# Seminar notes: a nanobody against phenolic acid decarboxylase subunit D

The target is phenolic acid decarboxylase subunit D, in a sequence that may be one domain of it.

Target sequence: MICPRCTHETVDTVTTSLVPGVWDVLQCVRCLYMWRTTEPDRRTRREAYPVEFRLTRADIDNAPEVPVVPPLVTG

Starting nanobody: QVQLVESGGGLVQAGGSLRLSCAASGFTDHIYNLAWYRQAPGKEREWVAAILMGIDFTKYADSVKGRFTISRDNAKNTVYLQMNSLKPEDTAVYYCYVDSEEHYWGQGTQVTVSA

Predicted starting complex, target first:
Amino acid sequence: MICPRCTHETVDTVTTSLVPGVWDVLQCVRCLYMWRTTEPDRRTRREAYPVEFRLTRADIDNAPEVPVVPPLVTG
Amino acid sequence: QVQLVESGGGLVQAGGSLRLSCAASGFTDHIYNLAWYRQAPGKEREWVAAILMGIDFTKYADSVKGRFTISRDNAKNTVYLQMNSLKPEDTAVYYCYVDSEEHYWGQGTQVTVSA
């Protein structure tokens, strides 16, 4: 599964519906976009995600009012 | 019940500034994007600026980049568009947009920039 907003390949499951199999809440680990699996395609599918609300890797690295996504610090 | 109320439009000379406000009420926790769009007579509505929630990233259309600034006040649930160095080409009705579970639009506020 890829993030619909920024295409990052790592998406966490944040929470799951009390009734099994109904929905999950997912979050992109890079851009922090959070969505429910039962939402419309404009939320859940990259190809339907509005272009004006997409993020590129460069957008994340150059964010003007928040720190860029921190690089992994290798020691 | 969701309500969006725009204000701050008006007539201004080229080179001038205006600040648009959009007061939002009745929203749930599921706001994905905040944006301003505009529509000039005889043209399709076009995107102007956005705040992408989560990382609070701001984006701008090329035609306004460097002149307009989108912001918000969390305490007042208000979205702003600061418009500087206005040009006659910026003349349009400006719409506040909140991207939540549904699409929510304001009624629009007229901005007219005279030469």
């Amino acid at each position: 599964m890829i993030c619909p907003r920024c295409t990052h390949e790592t998406v966490d499951t944040v929470t799951t519906s009390l009734v099994p199999g109904v929905w999950d809440v997912l979050q992109c680990v890079r851009c922090l976009y959070m969505w429910r699996t039962t939402e419309p395609d404009r939320r859940t599918r990259r190809e339907a995600y509005p272009v004006e609300f997409r993020l590129t890797r460069a957008d994340i690295d150059n964010a003007p009012e928040v720190p860029v996504v921190p690089p992994l610090v290798t020691g | 019940q969701v309500q969006l109320v725009e204000s701050g439009g008006g007539l201004v000379q080229a080179g001038g500034s205006l600040r648009l406000s959009c007061a939002a009420s009745g929203f749930t926790d599921h706001i994905y994007n905040l944006a301003w769009y505009r529509q000039a007579p005889g043209k399709e509505r076009e995107w102007v600026a956005a705040i992408l929630m989560g990382i609070d990233f701001t984006k701008y259309a090329d035609s306004v980049k460097g002149r307009f600034t989108i912001s918000r006040d969390n305490a007042k649930n208000t979205v702003y568009l600061q418009m500087n160095s206005l040009k006659p080409e910026d003349t349009a009705v400006y719409y506040c947009y909140v991207d939540s579970e549904e699409h929510y639009w304001g009624q629009g506020t007229q901005v007219t920039v005279s030469a």

Nothing here has been measured in a lab: the structures are computed, and each effect is called from how a structure prediction model scores the interface. Residues are numbered sequentially along each chain as shown, not by an antibody scheme.

1. Step 1 makes one substitution in the nanobody's CDR2, Lys59→Met. Summary for Lys59→Met: a predicted setback, so the starting design stays the best so far. In that design, the side chain of Lys59 hydrogen-bonds to the target's backbone at Val51, Glu52 and Arg54, and lies against Glu52. Met59 only grazes Glu52, Arg54, Leu55 and Asp59. The pose shifts too, and contacts from binder residues Met53, Ile55 and His103 are lost. A likely reason is that methionine, with no charge and no N–H, cannot replace lysine's hydrogen bonds.

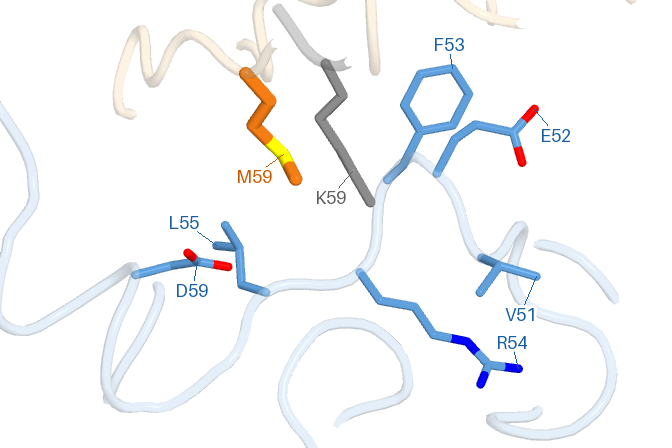
Close-up of Lys59→Met, with the old side chain in gray, the new one in orange and target residues, including Val51, Glu52 and Arg54, in blue. In every panel, a dashed line is a polar contact in that particular model; the text follows the consensus of the predictions, so the two can differ.

2. Step 2 moves to CDR3 with His103→Glu. Picture the target bound by the His103→Glu variant, which is predicted to associate about as readily as the best design so far; the starting design is kept. His103 hydrogen-bonds to the target's Arg42 and rests against it. Glu103 still rests there and adds a salt bridge, while the neighboring Glu101 loses its backbone hydrogen bond to the same arginine. The new charge pairing may simply be offset by that loss.

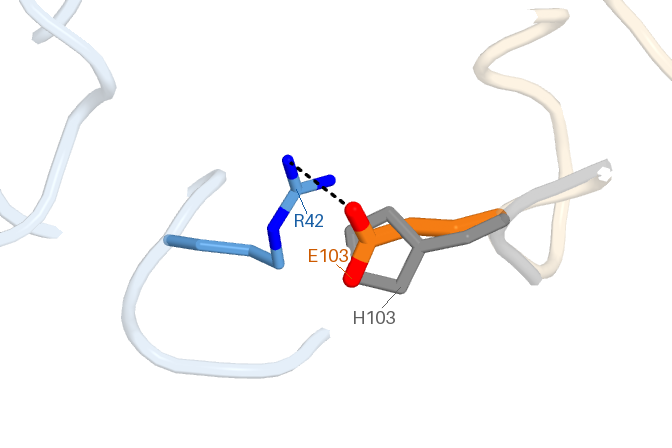
Close-up of His103→Glu beside the target's Arg42.

3. Step 3 combines Asn33→Phe/Phe57→Leu/Lys59→Arg, one change in CDR1 and two in CDR2. Upon these substitutions, the complex with the target is predicted to form less readily, and the starting design stays. Before the change, Asn33 sits against the target's Phe53, Phe57 fills a patch made by Leu55, Asp59, Ala63 and Pro64, and Lys59 holds the backbone from Val51 to Arg54. The model settles on no reliable placement for the variant, so its new contacts can't be read. Nor can the loss be assigned to any one of the three.

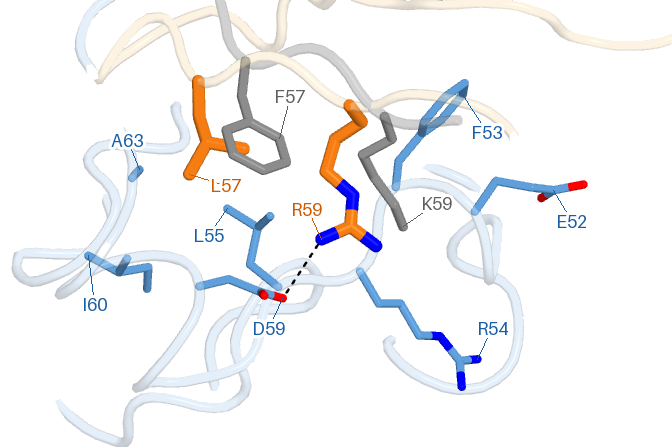
Close-up of Lys59→Arg and Phe57→Leu, with target residues including Glu52, Arg54, Leu55 and Ala63.

4. Step 4 tries Tyr32→Ala/Ser100→Ala/His103→Asn, the first in CDR1 and the others in CDR3. According to the prediction, this variant binds the target no differently from the best design so far, and the starting design is retained. Tyr32 had lain against the target's Tyr33, Glu39 and Arg43, with a hydrogen bond to Glu39; Ala32 has no lasting contact. Ala100 keeps the hydrogen bonds to Arg42 and Arg43, which come from its backbone. Asn103 still rests on Arg42 but loses the hydrogen bond. As the pose shifts, Asn33 gains a hydrogen bond to the target's Tyr49, Met53 meets Tyr33, and Ile55 meets Arg5. These new contacts may make up for the old ones.

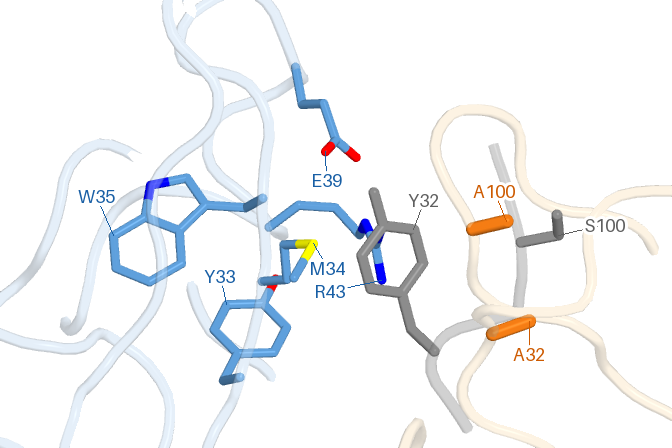
Close-up of Tyr32→Ala and Ser100→Ala, with target residues including Tyr33, Glu39 and Arg43.

5. Step 5 pairs Asn33→Trp/Phe57→Asn, in CDR1 and CDR2. Introduce both and what you get is a large predicted decline in binding; the starting design remains. Asn33 had touched the target's Phe53, and Phe57 had covered Leu55, Asp59, Ala63 and Pro64. Again the model gives no trustworthy pose, so the replacements' contacts are unknown. One plausible factor is that asparagine, small and polar, covers a largely greasy patch poorly, but the pair can't be separated.

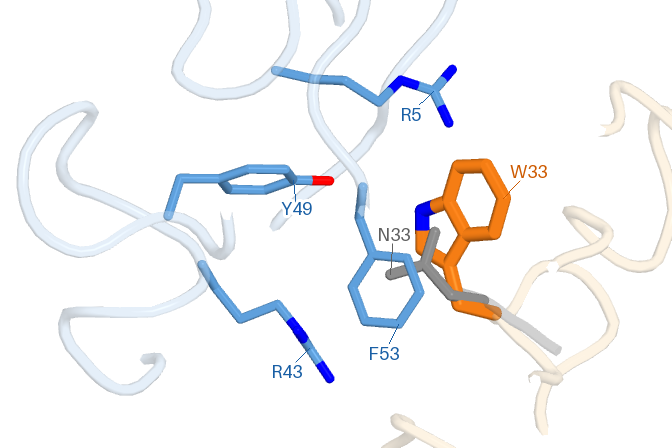
Close-up of Asn33→Trp, laid onto the earlier design's pose, with the target's Arg5, Arg43, Tyr49 and Phe53.

6. Step 6 brings Ile31→His/Met53→Gly/His103→Glu, one substitution in each CDR. This variant vs. the best design so far, on predicted binding: advantage to the variant, and all three changes are carried forward. Ile31 had no lasting contact, whereas His31 touches the target's Met34. Gly53 keeps the hydrogen bond to Arg5, because the binder's backbone makes it. Glu103 gains a salt bridge with Arg42. In the shifted pose, Asn33 now hydrogen-bonds to Arg5 and Tyr49, and Leu52 reaches Arg5. In exchange, Tyr32 loses Tyr33 and Glu39, and Ser100 loses its bond to Arg43. Glu103 alone was neutral in step 2, so the gain probably needs one or both of the others; removing the side chain at 53 may let the loop settle nearer Arg5.

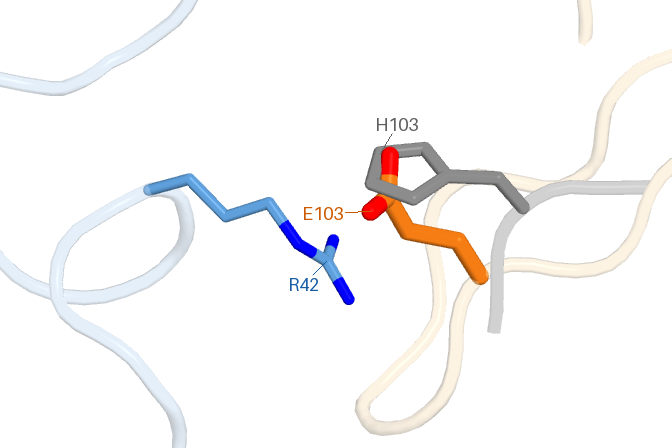
Close-up of His103→Glu beside the target's Arg42.

7. Step 7 tests Lys59→Arg/Tyr97→Glu/Glu101→Asp, the first in CDR2 and the others in CDR3. Summary for this trio: a large predicted setback, so the step 6 design stays. Arg59 keeps hydrogen bonds to the backbone of Glu52 and Arg54 and adds a salt bridge with the target's Asp59, but loses Val51. Tyr97 had rested on Phe53; Glu97 instead sits near Glu52, negative beside negative. Asp101, one carbon shorter than glutamate, loses the salt bridge with Arg36 while keeping its contacts with Glu39 and Arg42. The repulsion at 97 may contribute, though the three changes are not separated.

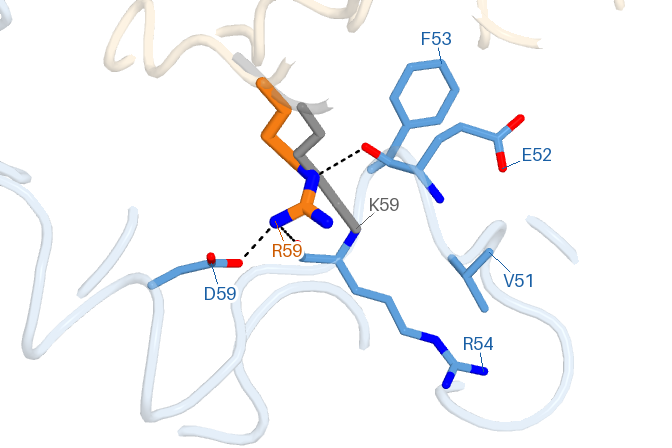
Close-up of Lys59→Arg, with target residues including Val51, Glu52, Arg54 and Asp59.

8. Step 8 introduces Ile55→Trp/Ser100→Lys, in CDR2 and CDR3. Picture the target bound by this variant, which is predicted to associate less readily than the best design so far; the step 6 design is kept. Ile55 touches the target's Cys31, Leu32 and Pro67. Trp55 spreads over more, meeting Cys31, Leu55, Ile60, Ala63, Val66 and Pro67. Lys100 keeps the backbone hydrogen bond to Arg42. Elsewhere, His31 leaves Met34, Tyr32 leaves Arg43, and Asn33 loses its bond to Arg5. The bulk of tryptophan may gain its surface at the expense of these neighbors, but lysine's part is unknown.

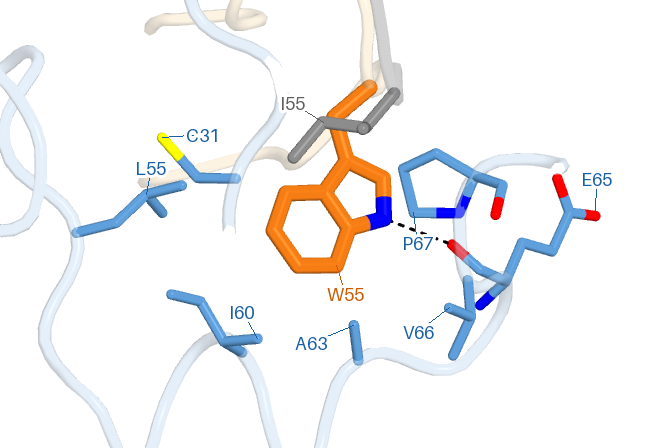
Close-up of Ile55→Trp, with target residues including Cys31, Leu55, Ala63 and Pro67.

9. Step 9 is a single CDR3 substitution, Ser100→Thr. Upon Ser100→Thr, the complex with the target is predicted to form about as readily, and the step 6 design stays. Ser100 holds the target's Arg42 through a backbone hydrogen bond, and Thr100 does the same. The likely reason for the tie is that the side chain, altered by only one methyl group, isn't what makes this contact.

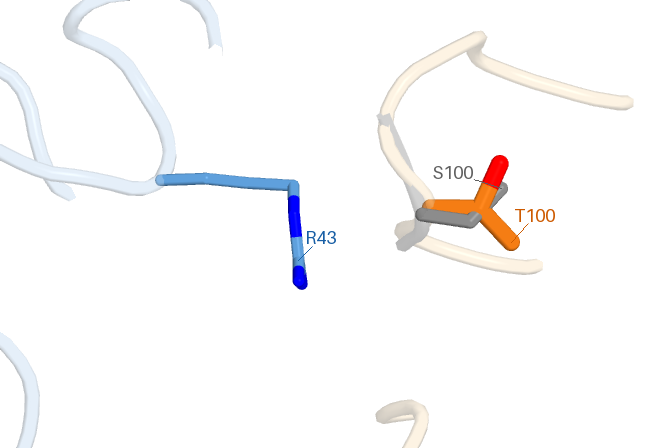
Close-up of Ser100→Thr, with the target's Arg43.

10. Step 10 pairs Asp29→Val/Glu102→Tyr, in CDR1 and CDR3. According to the prediction, this variant binds the target better than the best design so far, and both changes are carried forward. The contacts don't explain why. Position 29 has no lasting contact before or after, and position 102 just grazes Arg42 either way. The only recorded change is a loss, as His31 no longer touches Met34. The two substitutions arrive together, so neither can claim the gain.

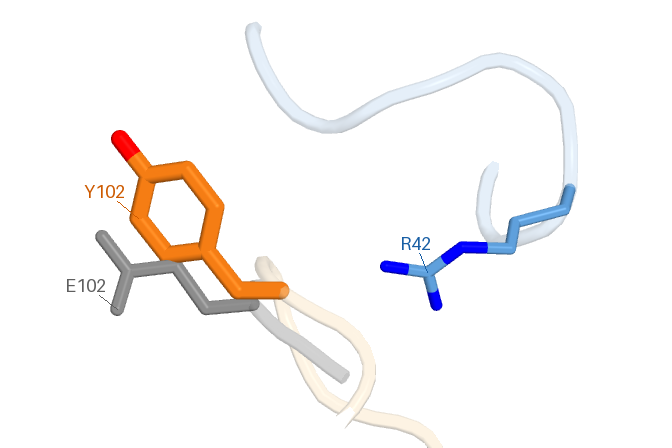
Close-up of Glu102→Tyr beside the target's Arg42.

11. Step 11 returns to CDR2 with Gly53→Leu alone. Introduce Gly53→Leu and what you get is a large predicted decline in binding; the step 10 design remains. Leu53 keeps the backbone hydrogen bond to the target's Arg5 and even gains contact with Tyr33. Around it, however, Asn33 loses its hydrogen bond to Arg5, Leu52 loses contact with Arg5, and Asp99 moves off Arg43. The inference is one of size: a bulky side chain here seems to push the neighbors away from their partners.

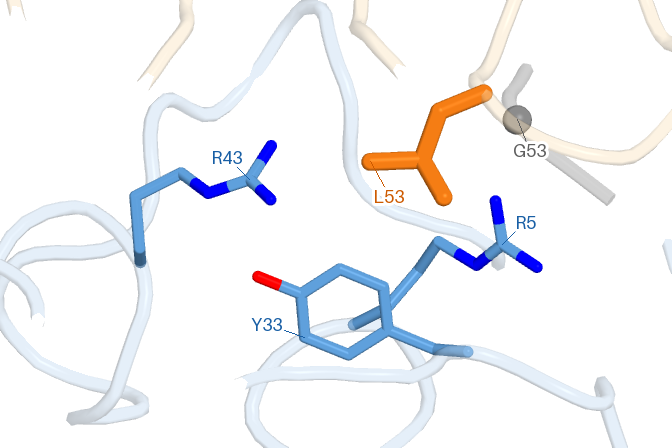
Close-up of Gly53→Leu, with the target's Arg5, Tyr33 and Arg43.

12. Step 12 makes one CDR1 substitution, Leu34→Met. Leu34→Met vs. the best design so far, on predicted binding: advantage to the variant, so Met34 is carried forward. Both side chains are greasy and similar in size, and both only graze the target's Phe53. No other contact changes, so the interface offers no explanation. An effect within the nanobody itself is possible, but that is a guess.

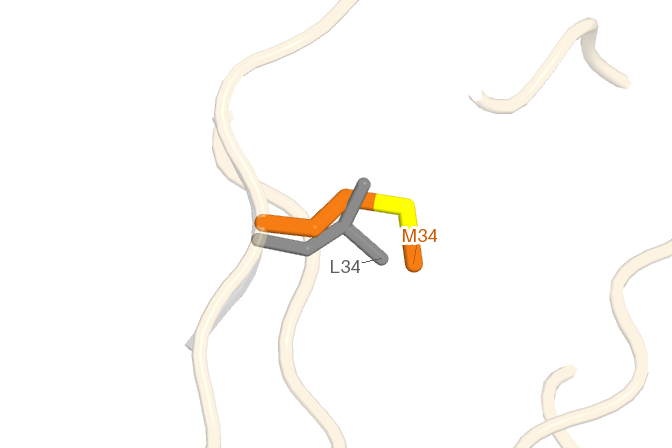
Close-up of Leu34→Met, where no target residue is close enough to be drawn.

13. Step 13 combines Ala35→His/Lys59→Tyr, in CDR1 and CDR2. Summary for the pair: a large predicted setback, and the step 12 design stays. Ala35 rests against the target's Phe53, while Lys59 makes its usual hydrogen bonds to the backbone at Val51, Glu52 and Arg54. The variant has no dependable pose, so what His35 and Tyr59 do is unknown. Losing lysine's long, charged reach may matter, as Lys59→Met alone was also unfavorable, but histidine's share can't be separated.

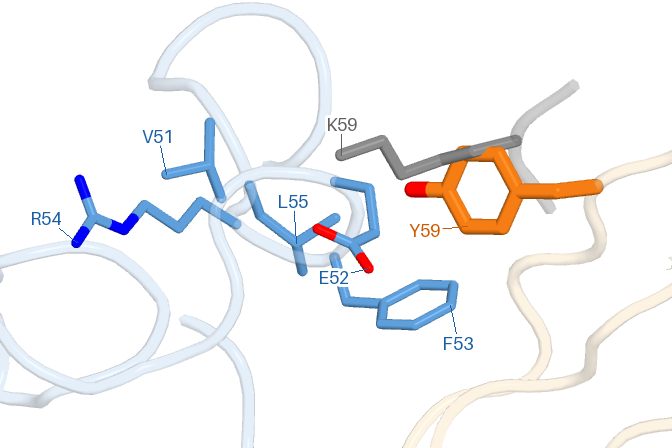
Close-up of Lys59→Tyr, with target residues including Val51, Glu52, Phe53 and Arg54.

14. Step 14 brings Asn33→Trp/Gly54→Trp/Lys59→His, one change in CDR1 and two in CDR2. Picture the target bound by this variant, which is predicted to associate far less readily than the best design so far; the step 12 design is kept. Trp33 gives up Arg5 and Tyr49, hydrogen-bonding instead to the backbone of Phe53 and lying against Phe53 and Leu55. Trp54 covers Cys31 and Leu32, which Gly54 barely met. His59 keeps only the bond to Glu52's backbone. In the shifted pose, new salt bridges join Asp99 to Arg43 and Glu103 to Arg42, but Tyr32 leaves Arg43, and Leu52 leaves Phe53 and Leu55. The added aromatic surface apparently doesn't repay the lost polar contacts, whichever substitution matters most.

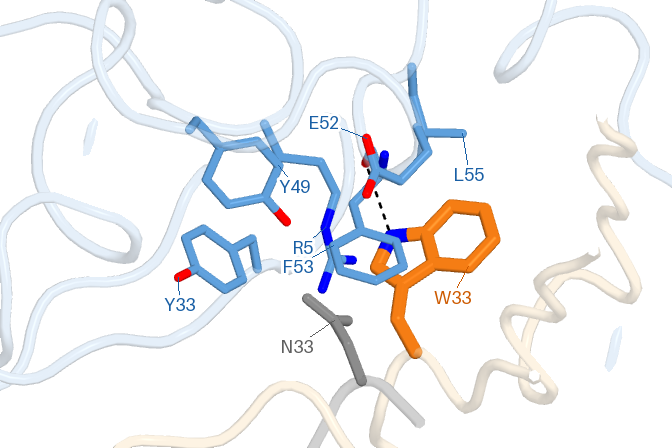
Close-up of Asn33→Trp, with target residues including Arg5, Tyr49, Phe53 and Leu55.

15. Step 15 tries His31→Ile/Asn33→Asp/Ser100→Thr, two changes in CDR1 and one in CDR3. Upon these substitutions, the complex with the target is predicted to form less readily, and the step 12 design stays. Position 31 has no lasting contact either way, and Thr100 keeps the backbone bond to Arg42, having been neutral alone in step 9. Asp33 keeps Tyr49 and Phe53 and turns its bond to Arg5 into a salt bridge. On contacts alone that looks no worse, so they don't explain the drop. Perhaps the charge costs more to strip of water than the salt bridge returns.

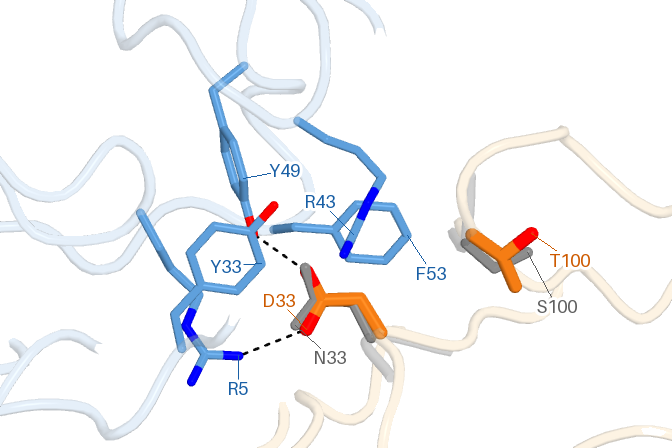
Close-up of Asn33→Asp and Ser100→Thr, with target residues including Arg5, Arg43, Tyr49 and Phe53.

16. Step 16 is Asn33→Leu alone, in CDR1. According to the prediction, this variant binds the target far worse than the best design so far, which therefore remains the step 12 design. Asn33 hydrogen-bonds to Arg5 and Tyr49 while touching Phe53. Leu33 keeps Phe53 only. Nearby, Tyr32 leaves Arg43, Ala35 leaves Phe53, and Tyr37 loses its hydrogen bond to Glu52. The plain inference is that leucine, which can't hydrogen-bond through its side chain, leaves two polar partners unsatisfied.

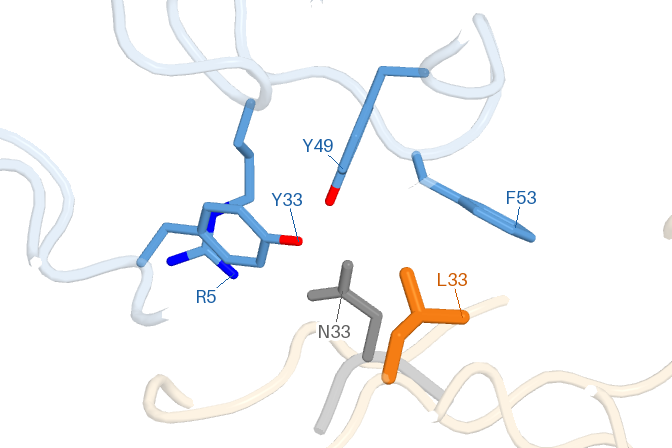
Close-up of Asn33→Leu, with the target's Arg5, Tyr33, Tyr49 and Phe53.

The step 12 design is thus the overall best, predicted to bind far better than the start. It carries Asp29→Val, Ile31→His, Leu34→Met, Met53→Gly, Glu102→Tyr and His103→Glu.

Final nanobody: QVQLVESGGGLVQAGGSLRLSCAASGFTVHHYNMAWYRQAPGKEREWVAAILGGIDFTKYADSVKGRFTISRDNAKNTVYLQMNSLKPEDTAVYYCYVDSEYEYWGQGTQVTVSA

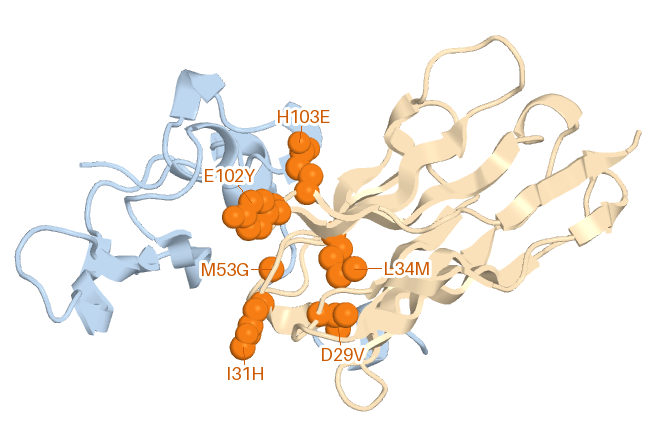
The whole final complex, with the target in pale blue, the binder in pale orange and the side chains that differ from the start as orange spheres.

What does this target want from a binder? The predictions favor a greasy surface around the target's Phe53, framed by precise polar contacts. Ala35, Ala50, Leu52 and Tyr97 supply much of that surface, and Phe57 covers the neighboring patch at Leu55 and Ala63.

Position 33 favors asparagine, small and polar enough to serve Arg5, Tyr49 and Phe53 together. Leucine alone does badly there, and phenylalanine, tryptophan and aspartate appear only in losing combinations. Position 59 favors lysine, which reaches the backbone from Val51 to Arg54. Methionine alone is worse, and arginine, tyrosine and histidine also appear only in losing sets.

Position 53 favors glycine over leucine, since its contact with Arg5 comes from the backbone and bulk seems to disturb the neighbors. Facing the arginines at 36, 42 and 43, acidic residues at 99 and 101 suit the charge. Position 103 is more forgiving, with histidine and glutamate about equal when compared directly, and position 100 accepts threonine because its backbone does the work.

The things to avoid are bulk at 53, a purely greasy side chain at 33 and the loss of lysine at 59. A negative charge at 97, near Glu52, is also a poor bet, though it was tested only in company. Finally, the gains that came with Val29, Tyr102 and Met34 are worth keeping, but the contacts don't say why they help.